The target was an anti-sigma-factor antagonist from Mycolicibacter.

Target sequence: MVAADGEIDAANAAPFADYARRCADCCEWLILDLAELAFIGTVGFTALQSVSARCAAAQTRLMVVPSPAVTSVLRICDPQSRLPLVPSLADALADVQKSGRPLRAVT

Starting nanobody (VHH), numbered sequentially along the chain: QVQLVESGGGLVQPGGSLRLSCAASGFTFSDYYMNWVRQPPGKGLEWVSDINPDGSFTTYADSVEGRFTIIRDNDKKMVYLQMTSLKTEDTAVYYCARGFNFPGLGVWHRNFGNEGQGTQVTVSS

Predicted starting complex, target first:
């Protein structure tokens, strides 16, 4: 699980995506908890796409918990709903338990 | 192998105090922000506090500011949460997590499946 608080902008989007992609490589699933994120923008959406692509390549299941800011941007940038949103962290954790797969340690 | 092992939870009355501990191994502890996060019954994770690598800067969630203090010991690879004036809404499982701060953005992560179960804090009269 990776959680972020504050704003994703041009100054931090790439290092955030690098951090999240490294977490994806160690695990069978990745929860991005963005519920407290105040701003994301189109550069932040590009960062989420790169994390999603890494999860697909690593066969890591991605779940994203959105904030209102994330939801607003995804309505415009992700109209086909390719990013896997879940309503809450509780729903994400319930889905992990139903899978029955053990989580790996994060390095 | 990264490991984070929490301890020091328990049952206390409102207004009581507890000190939580987190023992870290498997990574360069002094390179990371350390965080406390909590999961109240039937709810998601709530961020509580963080501390920068050398311990010189701390931040707190509004709900705990003035009541909780985060402390780290880089020689022992430990992070602590001193909790005072506990309230029933502080009832949760508490976890530590490593993190990173970027300009304008705080990030933390933890692998919950392979690490300890956290430590339960129950505040009840």
């Amino acid at each position: 699980m990776v959680a972020a608080d504050g704003e994703i902008d041009a100054a931090n989007a790439a290092p955030f995506a690098d951090y999240a992609r490294r977490c994806a490589d160690c695990c069978e699933w990745l929860i991005l908890d963005l519920a407290e994120l105040a701003f994301i923008g189109t550069v932040g959406f590009t960062a989420l796409q790169s994390v999603s692509a890494r999860c697909a390549a690593a066969q890591t299941r991605l779940m994203v918990v959105p904030s209102p800011a994330v939801t607003s941007v995804l309505r415009i940038c992700d109209p086909q709903s390719r990013l896997p949103l879940v309503p809450s962290l509780a729903d994400a954790l319930a889905d992990v338990q139903k899978s029955g797969r053990p989580l790996r340690a994060v390095t | 192998q990264v490991q984070l092992v929490e301890s020091g939870g328990g049952l206390v009355q409102p207004g009581g105090s507890l000190r939580l501990s987190c023992a870290a191994s498997g990574f360069t502890f002094s390179d990371y922000y350390m965080n406390w996060v909590r999961q109240p019954p039937g709810k998601g994770l709530e961020w509580v506090s963080d501390i920068n690598p050398d311990g010189s800067f701390t931040t707190y969630a509004d709900s705990v500011e003035g009541r909780f203090t985060i402390i780290r010991d880089n020689d022992k690879k430990m992070v602590y949460l001193q909790m005072t004036s506990l309230k029933t809404e502080d009832t949760a499982v508490y976890y530590c997590a490593r993190g990173f701060n970027f300009p304008g953005l705080g990030v933390w992560h933890r692998n919950f499946g392979n690490e300890g179960q956290g430590t339960q804090v129950t505040v009840s009269s």

All structures and effects on binding described here were computed, and none was measured in an experiment.

## Round 1: H109D

H109D, in the nanobody's CDR3 loop, was predicted to be neutral. The histidine lay against target V2, Y19 and C23, where a strand meets a helix, and formed a hydrogen bond to Y19. Aspartate kept that bond and still touched V2 and Y19, but fell short of C23. The preserved hydrogen bond may explain why so different a side chain was tolerated. The starting design remained the parent.

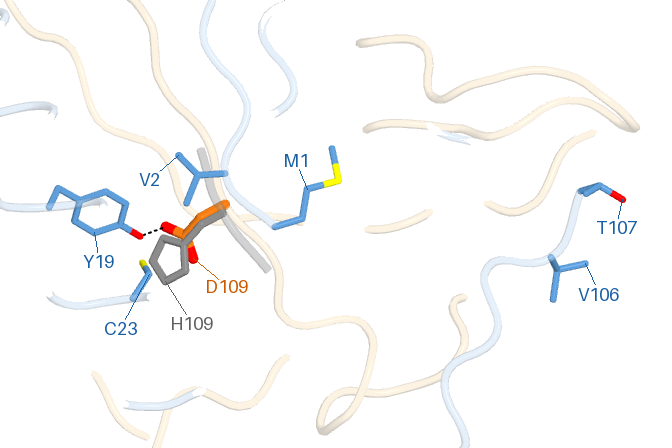
H109D with the old side chain in gray, the new one in orange, and target residues including V2, Y19 and C23 in blue. Only one of the repeated predictions is pictured each time, with dashes for its possible hydrogen bonds; a bond that most other predictions lack is treated as absent in the text.

## Round 2: F102I

Replacing binder F102 with isoleucine was predicted to be deleterious, and the substitution was dropped. The phenylalanine rested on P15 and F16 of the target helix, a proline and an aromatic residue that generally make good partners for a flat ring. Isoleucine could not be placed reliably, so the model did not show what went missing.

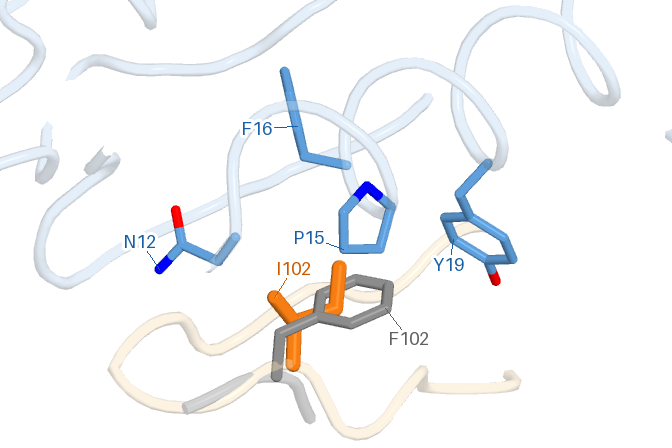
F102I beside target N12, P15, F16 and Y19.

## Round 3: G106R

G106R was predicted to be strongly beneficial. The glycine had met target D5, a strand residue, through a main-chain hydrogen bond alone. Arginine retained that bond, laid its side chain against D5 and formed a salt bridge with the carboxylate. The gain probably came from adding a complementary charge at a position the backbone already held in register. This variant became the parent.

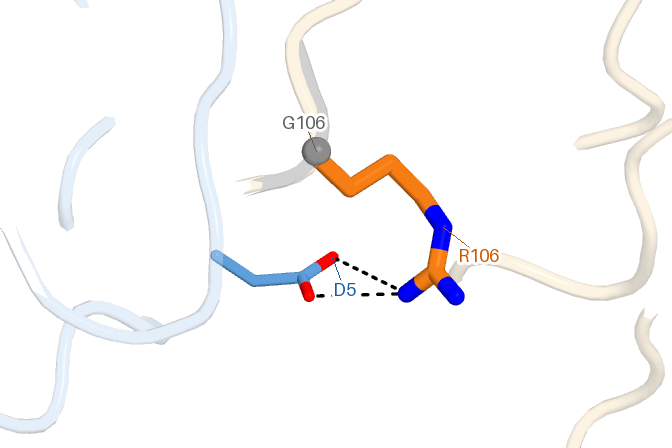
G106R and target D5.

## Round 4: W108F

The substitution W108F was predicted to be strongly deleterious. Tryptophan covered M1 and A3 on the target strand while its backbone paired with that of A3. Phenylalanine maintained the interactions with A3 but no longer reached M1, and the neighboring binder V107 lost touch with target Y19. A new hydrogen bond from binder R98 to Y19 and a contact between binder F102 and target N12 did not compensate. The smaller ring was apparently unable to span this surface, and W108 stayed.

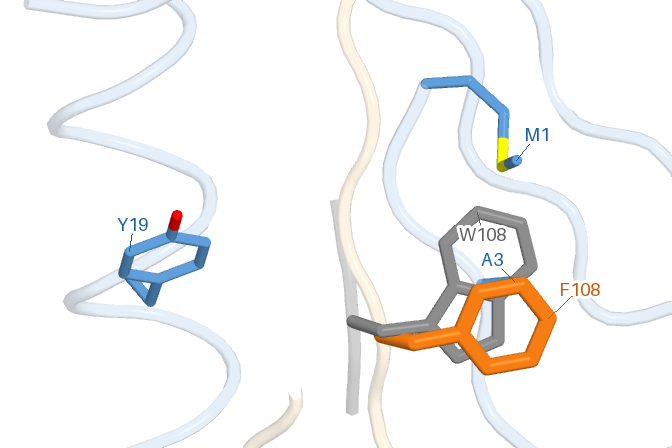
W108F with target M1, A3 and Y19.

## Round 5: W108L

Leucine at the same position, W108L, was also predicted to be strongly deleterious. The main-chain bond to target A3 survived, but the side chain packed against neither M1 nor A3, and binder V107 again came away from target Y19. Hydrophobic character alone thus seemed insufficient without the breadth of the indole ring. The parent was unchanged.

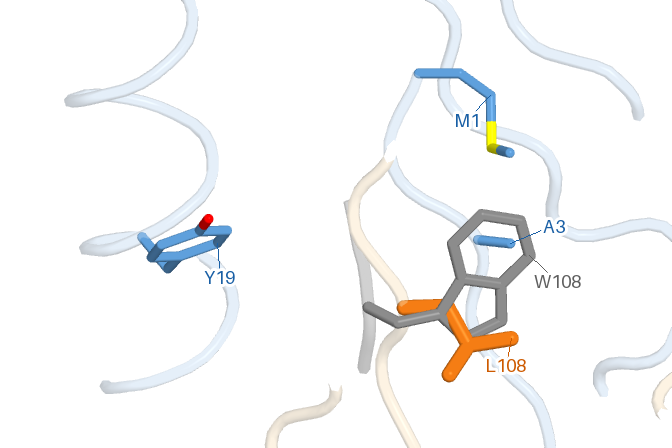
W108L with target M1, A3 and Y19.

## Round 6: R106S

R106S was predicted to be highly deleterious. Serine preserved the backbone hydrogen bond to target D5 but gave up arginine's packing and salt bridge. Contacts appeared elsewhere, with binder F102, L105 and V107 meeting target N12, G6 and A4, respectively, yet they did not offset the loss. Since glycine, serine and arginine all made the same backbone bond, the advantage most likely lay in the long, positively charged side chain. R106 was retained.

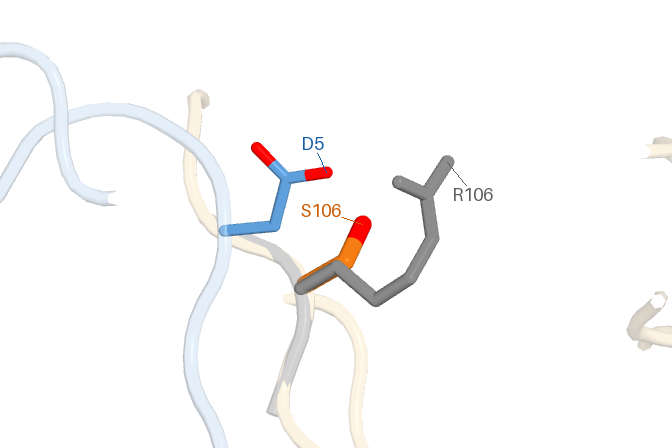
R106S and target D5.

## Round 7: W108H

Exchanging binder W108 for histidine was predicted to be strongly deleterious, so the parent kept its tryptophan. Imidazole is smaller and more polar than indole and would be expected to cover target M1 and A3 less well. That remained a chemical inference, because the histidine's modelled position was too uncertain to assign contacts.

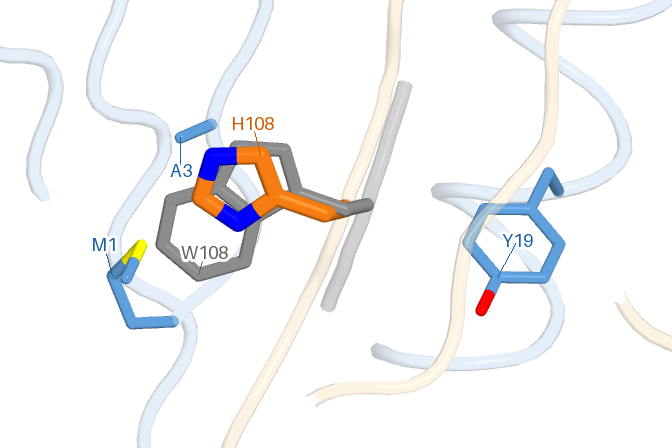
W108H with target M1, A3 and Y19.

## Round 8: F100A

F100A was predicted to be beneficial. Phenylalanine had leaned on Y19 of the target helix, and alanine still reached that tyrosine with only a methyl group. Farther along the loop, binder L105 picked up a contact with target G6. The ring was evidently unnecessary for touching Y19, and removing it may have let the loop settle more comfortably on the target. The new parent carried F100A/G106R.

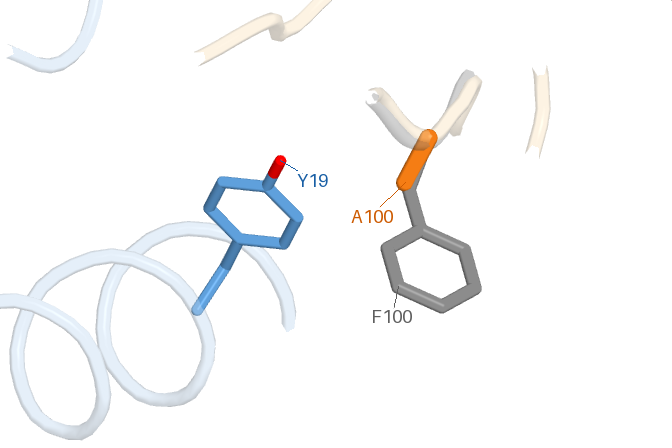
F100A beside target Y19.

## Round 9: H109D

Made on the F100A/G106R parent, H109D was predicted to be beneficial. Aspartate now reproduced the histidine's whole pattern, fitting against target V2, Y19 and C23 and hydrogen bonding to Y19. In round 1, where the same substitution was neutral, it had missed C23. The intervening changes may have altered how the loop presented this residue, although the contacts did not explain why aspartate should surpass histidine. The parent became F100A/G106R/H109D.

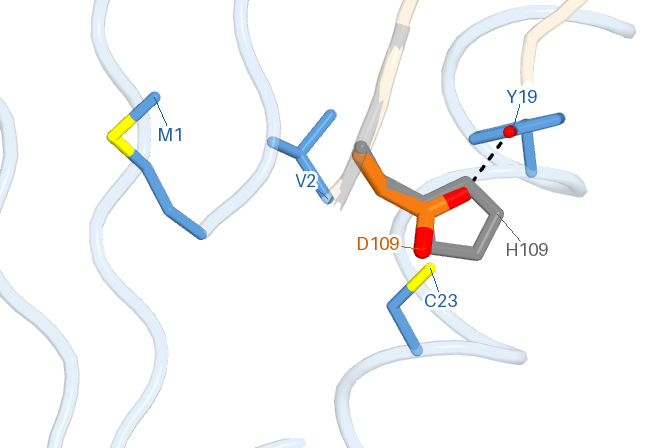
H109D among target M1, V2, Y19 and C23.

## Round 10: G99T

Near the start of CDR3, G99T was predicted to be strongly deleterious and was not kept. Glycine only grazed target Y19, and threonine made no consistent contact with the target, so direct interactions hardly accounted for so large an effect. One possibility is that the loop needed a backbone conformation or a tight fit that glycine allows and a β-branched residue resists.

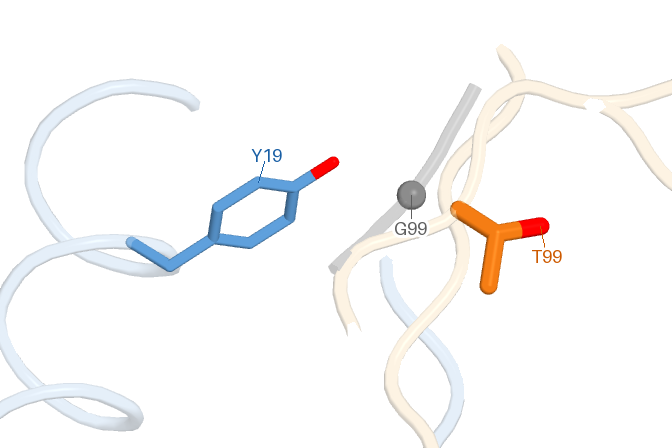
G99T and target Y19.

## Round 11: W108R

W108R was predicted to be highly deleterious. Arginine held on to target A3 through backbone bonding and packing, and it formed a salt bridge to target D5. Binder R106 also regained its packing against D5, which had lapsed in the parent. The contact between position 108 and target M1 was lost, however, as it had been with phenylalanine and leucine. An extra charge pair seemed a poor exchange for broad nonpolar coverage of the strand, and tryptophan remained.

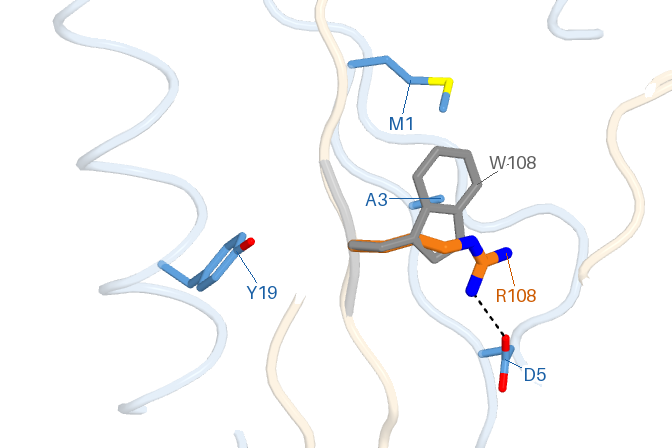
W108R with target M1, A3, D5 and Y19.

## Round 12: D109I

Putting isoleucine in place of binder D109 was predicted to be strongly deleterious. It still lay against target V2 and Y19, but it missed C23 and its side chain could not hydrogen bond to Y19. Because losing C23 had been tolerated in round 1, the missing hydrogen bond was the likelier cause, perhaps together with the branched shape. The parent kept D109.

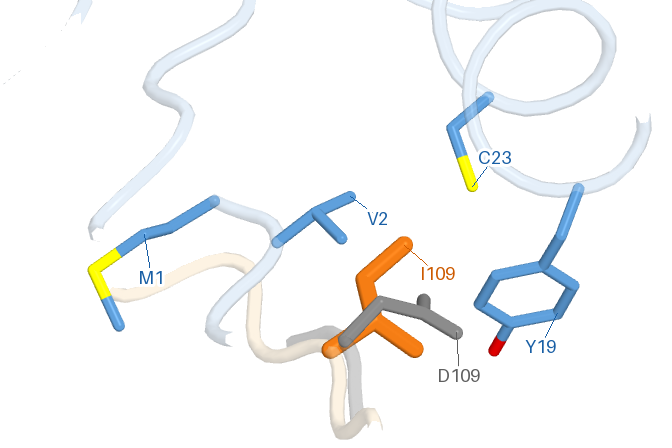
D109I among target M1, V2, Y19 and C23.

## Round 13: V107S

V107S was predicted to be strongly deleterious and was discarded. Valine sat between binder residues that paired with the target strand, while its side chain nestled against F16 and Y19 of the target helix. A small hydroxyl-bearing side chain would plausibly fill that aromatic site poorly, but the model gave no dependable placement for serine with which to check this.

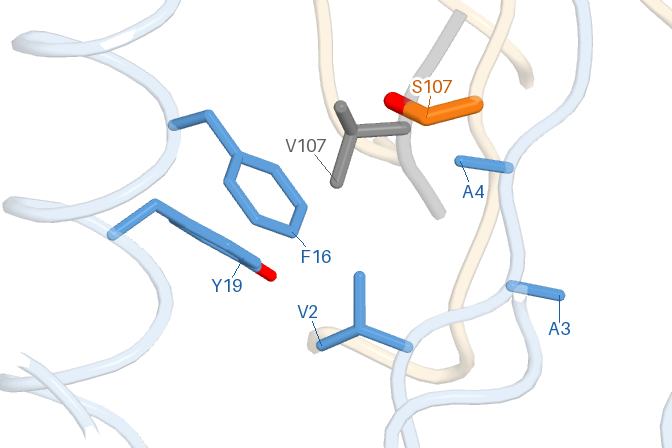
V107S with target V2, A3, A4, F16 and Y19.

## Round 14: R98K

At the base of CDR3, R98K was predicted to be neutral. Arginine made only glancing contact with target Y19 and C23, whereas the lysine variant showed a hydrogen bond to Y19 involving the backbone. The substitution preserved a long, positive side chain at the margin of the interface, which may be why it mattered so little. R98 stayed in the parent.

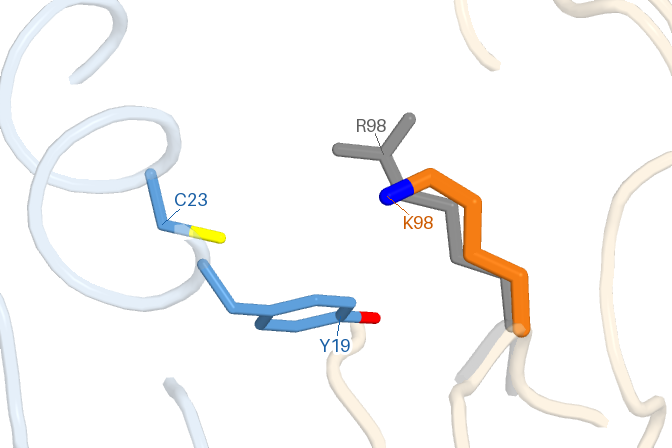
R98K near target Y19 and C23.

## Round 15: F102I

Repeated on the F100A/G106R/H109D parent, F102I was again predicted to be deleterious. Here phenylalanine rested on target P15, and isoleucine touched N12 as well as P15. Binder L105 gained a contact with target E7, but binder V107 separated from target F16. The branched side chain may have shifted the loop, trading hydrophobic packing at the center for less useful contacts with polar residues. Phenylalanine was kept.

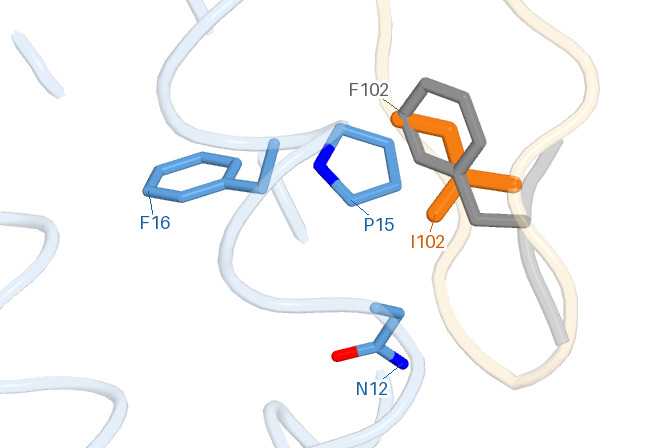
F102I beside target N12, P15 and F16.

## Round 16: A100W

A100W was predicted to be deleterious. Tryptophan contacted target Y19, just as alanine did, and found no additional partner for its much larger surface. With alanine now ahead of phenylalanine and tryptophan alike, the simplest reading was that bulk here hindered the seating of the loop. The parent retained A100.

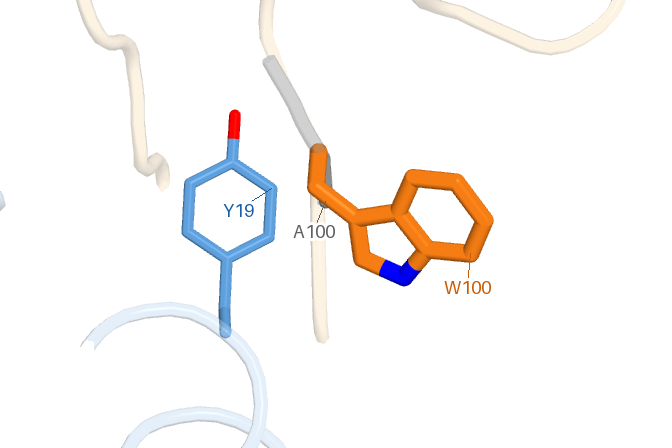
A100W beside target Y19.

## Round 17: G113Y

Toward the end of CDR3, G113Y was predicted to be neutral. Glycine had no persistent partner on the target, while tyrosine reached R101, P102 and L103 near the target's C-terminus. The added contacts brought no clear predicted gain, possibly because that terminal segment was too mobile to offer a firm surface. The substitution was not carried forward.

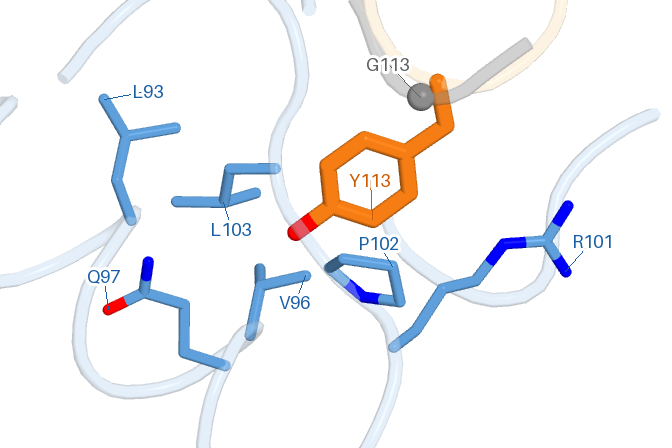
G113Y with target L93, V96, Q97, R101, P102 and L103.

## The final design and the target's preferences

The best design of the series was F100A/G106R/H109D. It was predicted to be far better than the starting nanobody, and its interface was modelled with confidence.

Final sequence: QVQLVESGGGLVQPGGSLRLSCAASGFTFSDYYMNWVRQPPGKGLEWVSDINPDGSFTTYADSVEGRFTIIRDNDKKMVYLQMTSLKTEDTAVYYCARGANFPGLRVWDRNFGNEGQGTQVTVSS

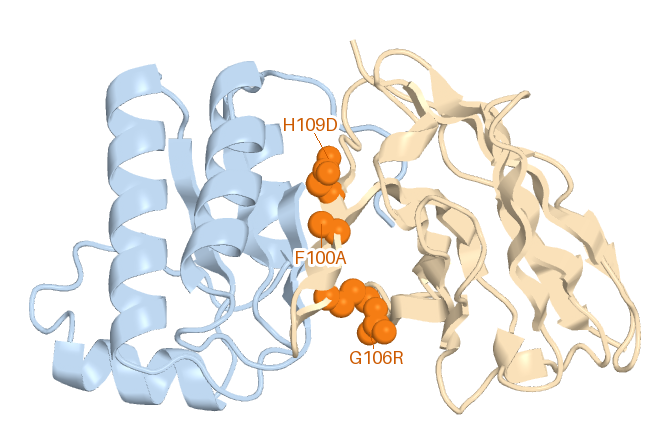
The whole final complex, with the target in pale blue, the binder in pale orange and the side chains of F100A/G106R/H109D as orange spheres.

The predictions favored a CDR3 that ran along the target's N-terminal strand and the loop following it. Binder G104, R106, W108 and R110 formed main-chain hydrogen bonds with target E7, D5, A3 and M1, respectively. On that scaffold, the preferred side chains were arginine at 106, to pair with target D5, and tryptophan at 108, to cover target M1 and A3.

Facing the target helix, the models favored a nonpolar valine at binder position 107 against F16 and Y19, and an aromatic ring at 102 against P15. Around target Y19 they preferred glycine at binder position 99, a small residue at 100 and a hydrogen-bonding side chain at 109, where aspartate surpassed histidine only once F100A/G106R was present. Binder P103, L105, F112 and the framework residue L45 also contacted the target, but their preferences went untested.

The predictions argued against replacing binder W108, even with another aromatic or a residue able to form a salt bridge. They also disfavored removing the positive side chain at 106, placing a small polar residue at 107 or a purely nonpolar one at 109, exchanging the ring at 102 for isoleucine, and adding bulk at 99 or 100. Reaching toward the target's C-terminal segment offered no clear predicted advantage.